# Designing a minibinder against an Impact N-terminal domain-containing protein

The target is an Impact N-terminal domain-containing protein from the Terrabacteria group.

Target sequence: MLLNEFELTIKKSKFIGLLYKIDTEEDIKKILSDVKGKHPKAKHFPYAYILGSSAGKTDDKEPHNSAGMQIYNILNYNNLNSHLLIIIRYFGGTKLGASNLLRTYLEVAKNVTKKITN

Starting binder sequence: QSLDEIIRLIIEKLGIPDSLFEEFKGKDKDEVYDALDKLEESGEISGDALAKFVQVLVFPDNIEEAIEIIANQ

Here is the predicted structure of the unmutated complex.
Amino acid sequence: MLLNEFELTIKKSKFIGLLYKIDTEEDIKKILSDVKGKHPKAKHFPYAYILGSSAGKTDDKEPHNSAGMQIYNILNYNNLNSHLLIIIRYFGGTKLGASNLLRTYLEVAKNVTKKITN
Amino acid sequence: QSLDEIIRLIIEKLGIPDSLFEEFKGKDKDEVYDALDKLEESGEISGDALAKFVQVLVFPDNIEEAIEIIANQ
Repeated sequence: MLLNEFELTIKKSKFIGLLYKIDTEEDIKKILSDVKGKHPKAKHFPYAYILGSSAGKTDDKEPHNSAGMQIYNILNYNNLNSHLLIIIRYFGGTKLGASNLLRTYLEVAKNVTKKITN
Repeated sequence: QSLDEIIRLIIEKLGIPDSLFEEFKGKDKDEVYDALDKLEESGEISGDALAKFVQVLVFPDNIEEAIEIIANQ
């Protein structure tokens, strides 16, 4: 179930954060398939989830630990078990440096989770 | 806490050379991110140190607690 959405643009790249409540690993597969189908021109779909004692993350071809780990850290810090957070990136033609890319993923994740945390 | 004070704490806890503080002094957050990129590209800080620095700058309300958690990862 989609709980919240947050979007920002930096150096012509657009980032869309999507926070889901999930019950099963099959929910993750279905949501990712649906999101990718709705965003055929997006370049990257990094995500993380926590589900019971299980967790997962991917950078989806972004630089190592620039996206997936950062999303996971936000979920973990806010104790968001049974959640999936996907950040969709549309590349705008201007390269972000490592710190700006990493902080953008963190800021999108932080903002999309604000309404869920106390 | 000023941004300069936060940066001094981060540099100390992450084991970044104190001399690098001059690359951040008096800068706003956007300028700090650009300085981090420059230092990483030049090899003066590692990609891991850069990631931890950024995490602390973005992490929430208790900066000192965030530093301790991230520095021990």

Nothing here has been assayed: all structures and effects on binding are computed predictions.

## Binder helices 3 and 4 around target Ser99

The first candidate changes binder Asp34 to Thr, Leu50 to Phe and Val54 to Phe. Against the starting design, it loses heavily on predicted affinity. Originally, Asp34 hydrogen-bonds to target Asn100, Leu50 rests against target Ala98 and Ser99, and Val54 against target Ser99, Leu102 and Arg103. The variant cannot be placed reliably, perhaps because the rings crowd this patch. The starting sequence remains the working design.

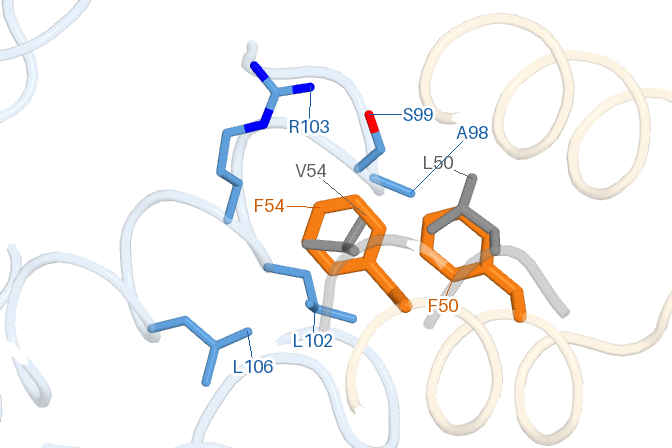
Binder Val54 to Phe and Leu50 to Phe near target Ala98, Ser99 and Leu102, with old side chains gray, new ones orange and target residues blue. Throughout, dashed lines are the polar contacts of just the one model drawn; the description keeps to bonds found in a majority of the models.

Binding is next computed for Asp37 to Glu, Leu50 to Gln and Ala51 to Ser, and the result is a loss relative to the working design. Binder Asp37 hydrogen-bonds to the target's Ala98 and Ser99 backbone and to the Ser99 side chain. The longer Glu reaches the target's Gly97 backbone and gives up much of that network. Gln50 gains a hydrogen bond to target Ser99, but Ser51 only grazes target Leu102, and binder Tyr33 and Gln55 lose their hydrogen bonds.

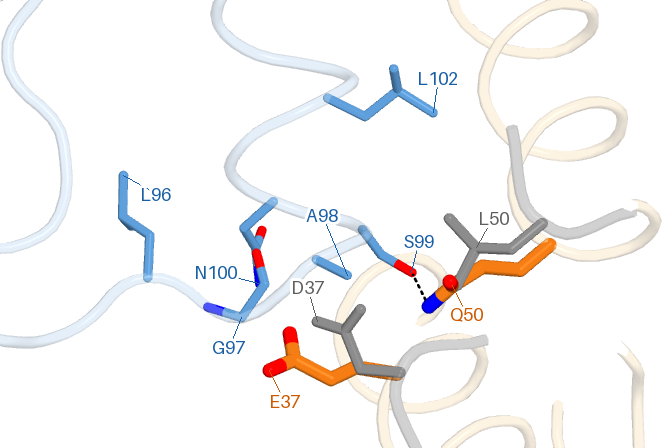
Binder Asp37 to Glu and Leu50 to Gln beside target Gly97, Ala98 and Ser99.

Consider Asp34 to Gln, Asp37 to Thr and Gln55 to Asn, which together worsen predicted binding. Gln34 drops the bond to target Asn100, and Thr37 keeps only a contact with target Gly97 and a bond to the Ser99 backbone. Asn55 still touches target Leu106 but no longer bonds to target Gln70, plausibly because it is shorter.

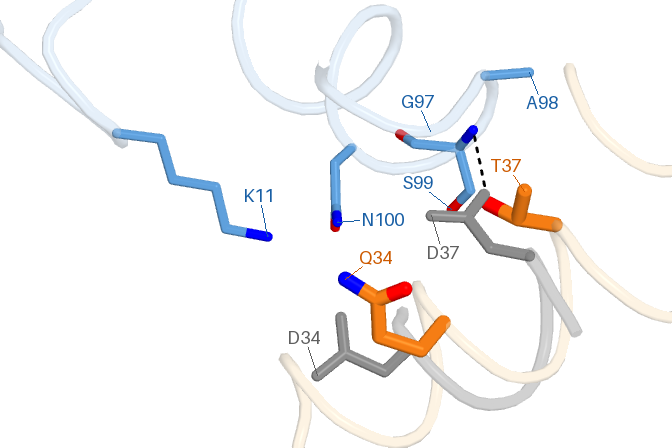
Binder Asp37 to Thr and Asp34 to Gln with target Lys11, Gly97, Ser99 and Asn100.

Against the working design, the candidate with Asp30 to His, Asp37 to Met and Ala51 to Ile loses badly on modelled affinity. It has no dependable bound arrangement. Likely costs are Asp30's salt bridge to target Arg103 and Asp37's hydrogen bonds. The effect of Ile51, at a position facing target Leu102, cannot be separated from these.

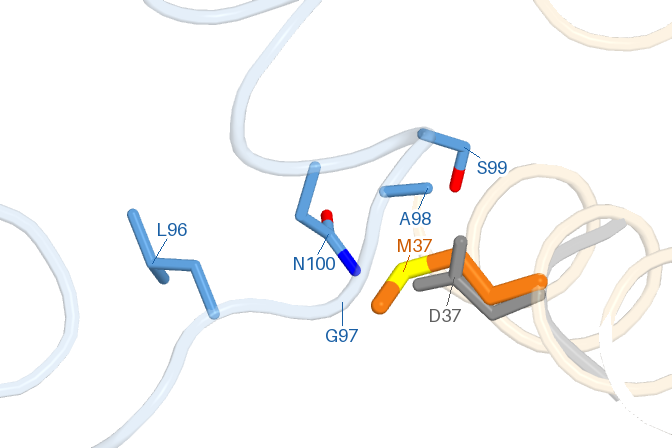
Binder Asp37 to Met, with the variant laid onto the working design's pose, near target Gly97, Ala98 and Ser99.

For Tyr33 to Gln, Asp37 to His and Leu50 to Met, the predicted result is a large loss of binding. Binder Tyr33 normally lies against target Ser99 and Arg103, with its backbone bonded to Ser99. The variant's placement is uncertain, but removing both that ring and the Asp37 carboxylate may matter more than the conservative exchange at position 50.

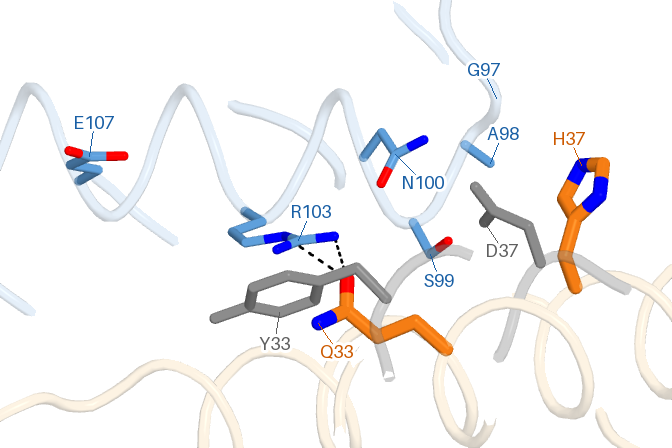
Binder Tyr33 to Gln and Asp37 to His beside target Ser99, Asn100 and Arg103.

Take Tyr33 to Asn, Val54 to Gln and Gln55 to Tyr, which are expected to weaken binding greatly. No convincing complex emerges. Tyr33 and Val54 both touch target Ser99 and Arg103, and polar replacements probably cover that surface poorly. The Gln55 amide that bonds to target Gln70 is also gone.

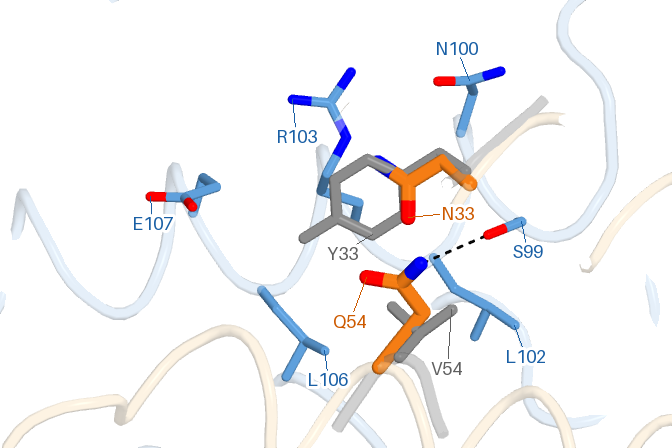
Binder Val54 to Gln and Tyr33 to Asn near target Ser99, Leu102 and Arg103.

The candidate carrying Asp37 to Glu, Ala51 to Gly and Phe59 to Tyr trails the working design on predicted affinity. Glu37 again bonds to the target's Gly97 backbone in place of Ala98 and Ser99, suggesting that reach matters as well as charge. Gly51 hardly meets target Leu102. Tyr59 keeps Phe59's contacts with target Ile74 and Tyr77, but not Asn73.

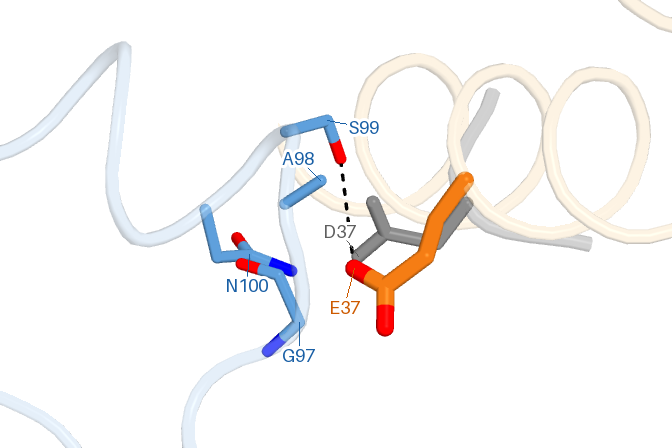
Binder Asp37 to Glu alongside target Gly97, Ala98, Ser99 and Asn100.

When binding is modelled for Asp34 to Lys, Leu36 to Ile and Leu50 to Tyr, the result is a steep loss. Asp34 had bonded to target Asn100, and both leucines had touched target Ser99. Reversed charge, altered branching or added bulk could each be responsible, and there is no trustworthy complex to distinguish them.

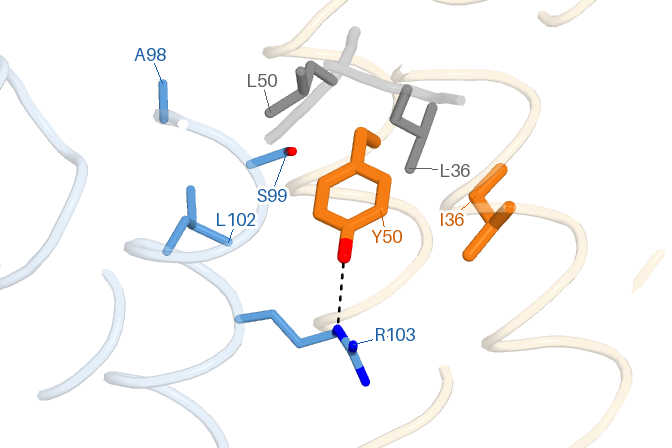
Binder Leu50 to Tyr and Leu36 to Ile near target Ala98, Ser99 and Leu102.

Consider Leu36 to Phe, Leu50 to His and Gln55 to Leu, which sharply worsen predicted binding. The binder finds no clear position on the target. Rigid rings may fit poorly where the leucines meet target Ser99, and a Leu side chain cannot reproduce Gln55's hydrogen bond to target Gln70.

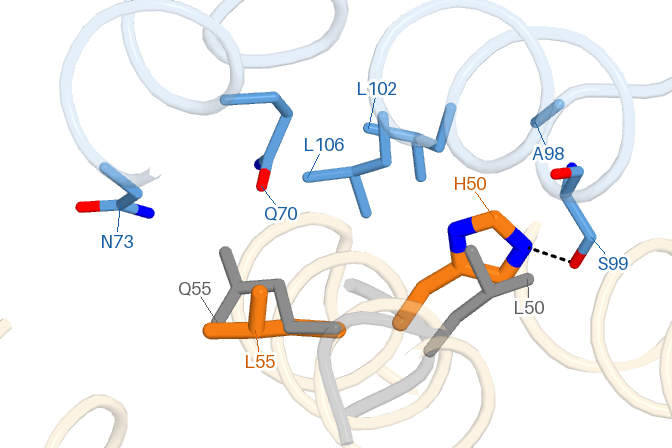
Binder Leu50 to His and Gln55 to Leu with target Gln70, Ala98, Ser99 and Leu106.

Against the working design, the Tyr33 to Asp, Leu36 to Ala and Val54 to Gln candidate falls far behind on computed affinity. All three original side chains sit against target Ser99. Shrinking them or making them polar probably undoes that close fit, although the new contacts cannot be established.

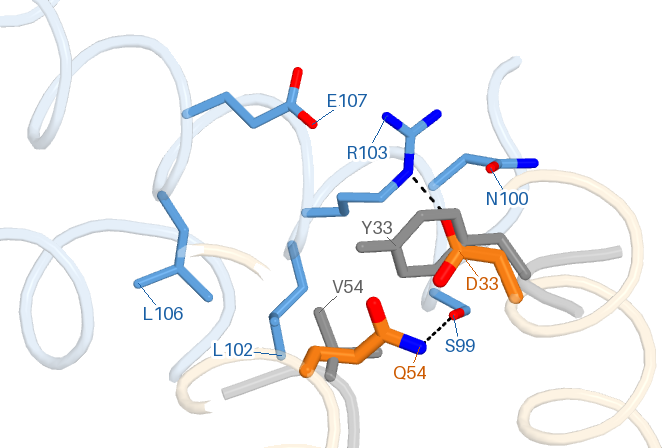
Binder Val54 to Gln and Tyr33 to Asp beside target Ser99, Leu102 and Arg103.

## Binder helix 4 and the edge near target Tyr77

Binding is examined for Lys13 to Arg, Ala49 to Leu and Leu50 to Met, and the prediction is a gain over the working design. Met50 touches target Ala98 and Ser99 as Leu did, while binder positions 13 and 49 have no lasting target contact before or after. Binder Tyr33 and Gln55 even lose some packing, so the contacts do not explain the gain. Flexible Met may settle more comfortably, or the other mutations may support the fold. This candidate becomes the working design.

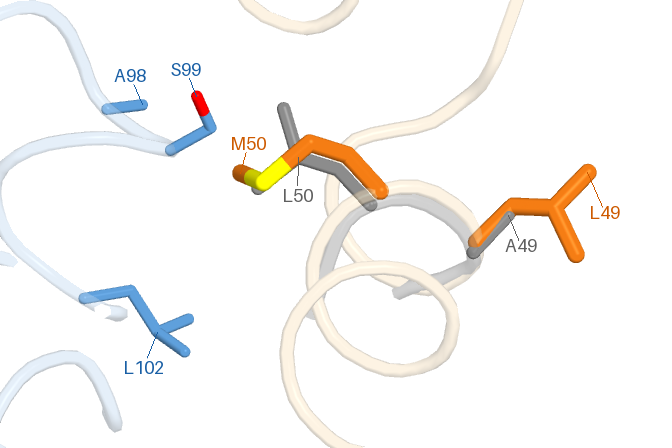
Binder Leu50 to Met and Ala49 to Leu near target Ala98, Ser99 and Leu102.

Take Ala51 to Val, Glu65 to Met and Ile69 to Leu, which leave predicted binding about where it is. Val51 sits against target Leu102, which Ala51 only brushes in the working design, and binder Phe59 gains contact with target Lys110. On binder helix 5, Glu65's hydrogen bond to target Tyr77 disappears, as does the packing of both Glu65 and Ile69 against it. Gains and losses may cancel, and the mutations are not kept.

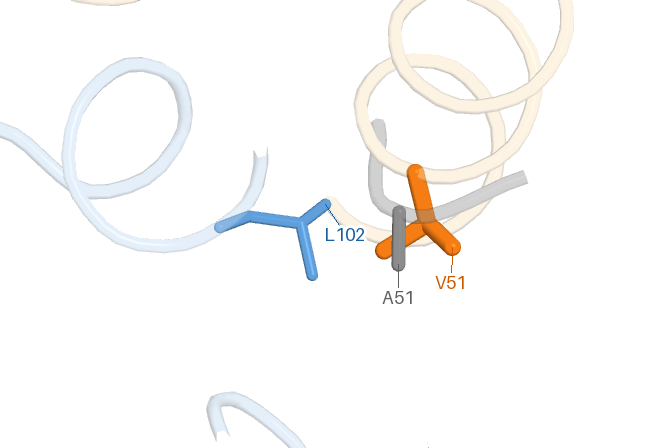
Binder Ala51 to Val next to target Leu102.

Against the working design, the Phe59 to Leu, Glu65 to Tyr and Ile69 to Gln candidate roughly ties on predicted affinity. Leu59 leaves target Ile74 and Tyr77, and its backbone bonds to target Lys110. Tyr65 only skims target Tyr77 and Gln69 has no stable contact, suggesting that this edge contributes little. The working design is unchanged.

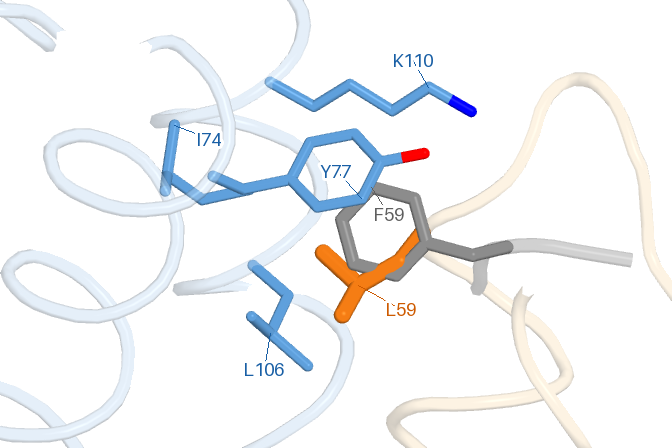
Binder Phe59 to Leu among target Ile74, Tyr77, Leu106 and Lys110.

## Along the target from Gly97 to Lys110

For Asp37 to Tyr, Gln55 to Val and Ile69 to Thr, computed binding shows a large loss. The binder shifts, and Tyr37 bonds to the target's His64 backbone and leans on Ala98 and Leu102, abandoning Asp37's network around target Ser99 and Asn100. Val55 touches target Tyr77 instead of bonding to Gln70, while Thr69 stays against Tyr77. Binder Tyr33 and Asp34 lose their original hydrogen bonds. The ring probably cannot fit where Asp sat.

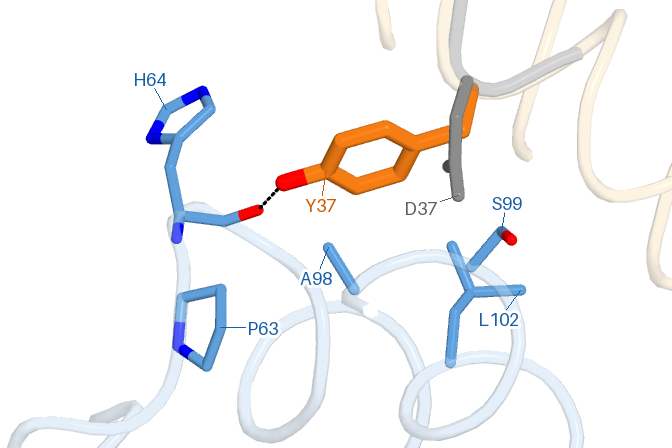
Binder Asp37 to Tyr, with the old binder laid onto the new pose, near target His64, Ala98 and Leu102.

Consider Tyr33 to Arg, Val54 to Asp and Phe59 to Tyr, which make expected binding far weaker. No reliable complex is available to inspect. Arg33 would bring positive charge beside target Arg103, and Asp54 would bury a carboxylate against target Leu102. Either seems more disruptive than adding a hydroxyl at position 59.

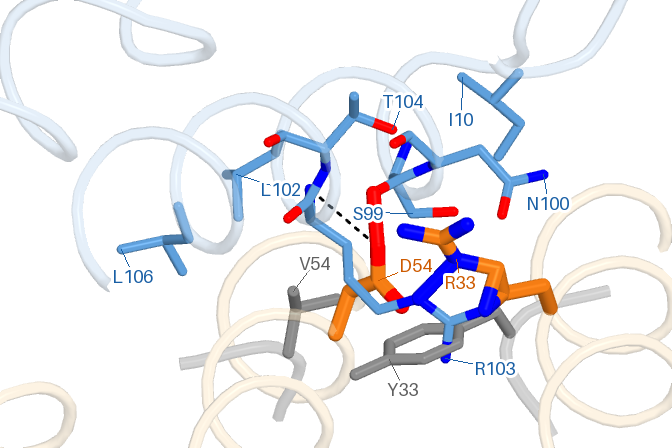
Binder Val54 to Asp and Tyr33 to Arg with target Ser99, Leu102 and Arg103.

Against the working design, the Ile45 to Leu, Ala51 to Ile and Pro60 to Ala candidate wins by a wide margin on predicted affinity. Ile51 nestles against target Leu102, which Ala scarcely reached. Binder loop positions 45 and 60 make no persistent target contact before or after. Elsewhere, binder Asp37 adds a bond to the target's Asn100 backbone, and Phe59 gains contact with target Leu106 and Lys110.

Better hydrophobic filling at position 51 is a plausible cause, and removing the proline may let Phe59 adjust. No mutation is isolated, however, and Ile51 also appears in an earlier losing candidate that lacks Asp30 and Asp37. All three mutations pass into the working design.

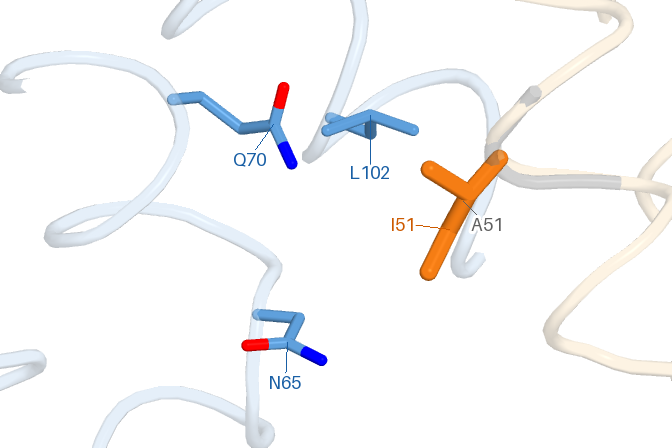
Binder Ala51 to Ile near target Asn65, Gln70 and Leu102.

Binding is modelled for Asp37 to Met, Met50 to Tyr and Phe59 to Asp, and the result is a severe loss relative to the working design. The variant cannot be positioned with any certainty. Met cannot supply Asp37's hydrogen bonds, Tyr50 may crowd target Ala98 and Ser99, and Asp59 puts a charge where a ring lay against target Ile74, Leu106 and Lys110. None is carried forward.

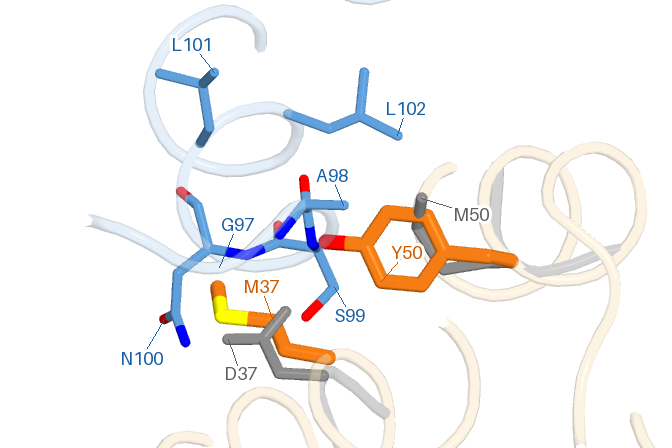
Binder Asp37 to Met and Met50 to Tyr, with the variant laid onto the working design's pose, beside target Ala98, Ser99 and Asn100.

## The whole interface

The best design overall carries Lys13 to Arg, Ile45 to Leu, Ala49 to Leu, Leu50 to Met, Ala51 to Ile and Pro60 to Ala. It is predicted to bind far better than the starting design, and its interface is modelled with confidence.

Final binder sequence: QSLDEIIRLIIERLGIPDSLFEEFKGKDKDEVYDALDKLEESGELSGDLMIKFVQVLVFADNIEEAIEIIANQ

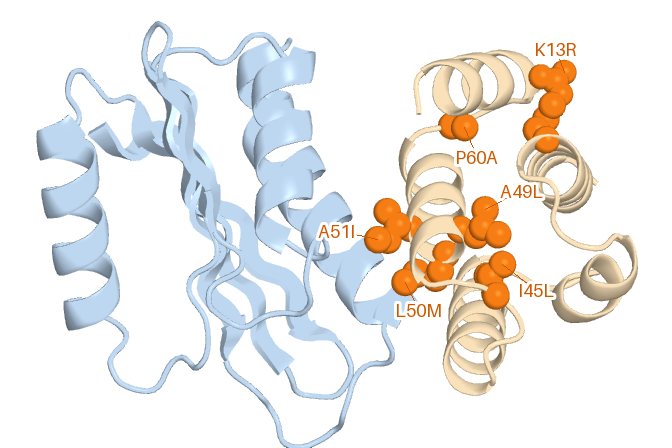
The final complex, with the target pale blue, the binder pale orange and side chains that differ from the start as orange spheres.

The predictions favor a polar anchor on binder helix 3. Asp37 hydrogen-bonds to the target's Ala98, Ser99 and Asn100 at the start of a helix, where exposed backbone amides suit a short carboxylate. Every candidate replacing it fares worse, even with Glu, though always alongside other mutations. Binder Asp30 forms a salt bridge with target Arg103, and Asp34 pairs with target Lys11 while bonding to Asn100. Binder Tyr33 and Leu36 supply packing against target Arg103 and Ser99, respectively.

On binder helix 4, the predictions favor nonpolar side chains of matched size: Met50 against target Ala98 and Ser99, Ile51 against target Leu102, and compact Val54 among target Ser99, Leu102 and Arg103. Binder Val58 and Phe59 extend the surface to target Leu106 and Lys110, while Gln55 bonds to target Gln70. Position 59 appears to tolerate Leu, and contacts with target Tyr77 seem dispensable.

As far as these combined mutations show, the changes to avoid in the binder are replacing the helix 3 aspartates, Tyr33 or Leu36, putting a ring at position 50, and placing a bulky, polar or charged side chain at position 54.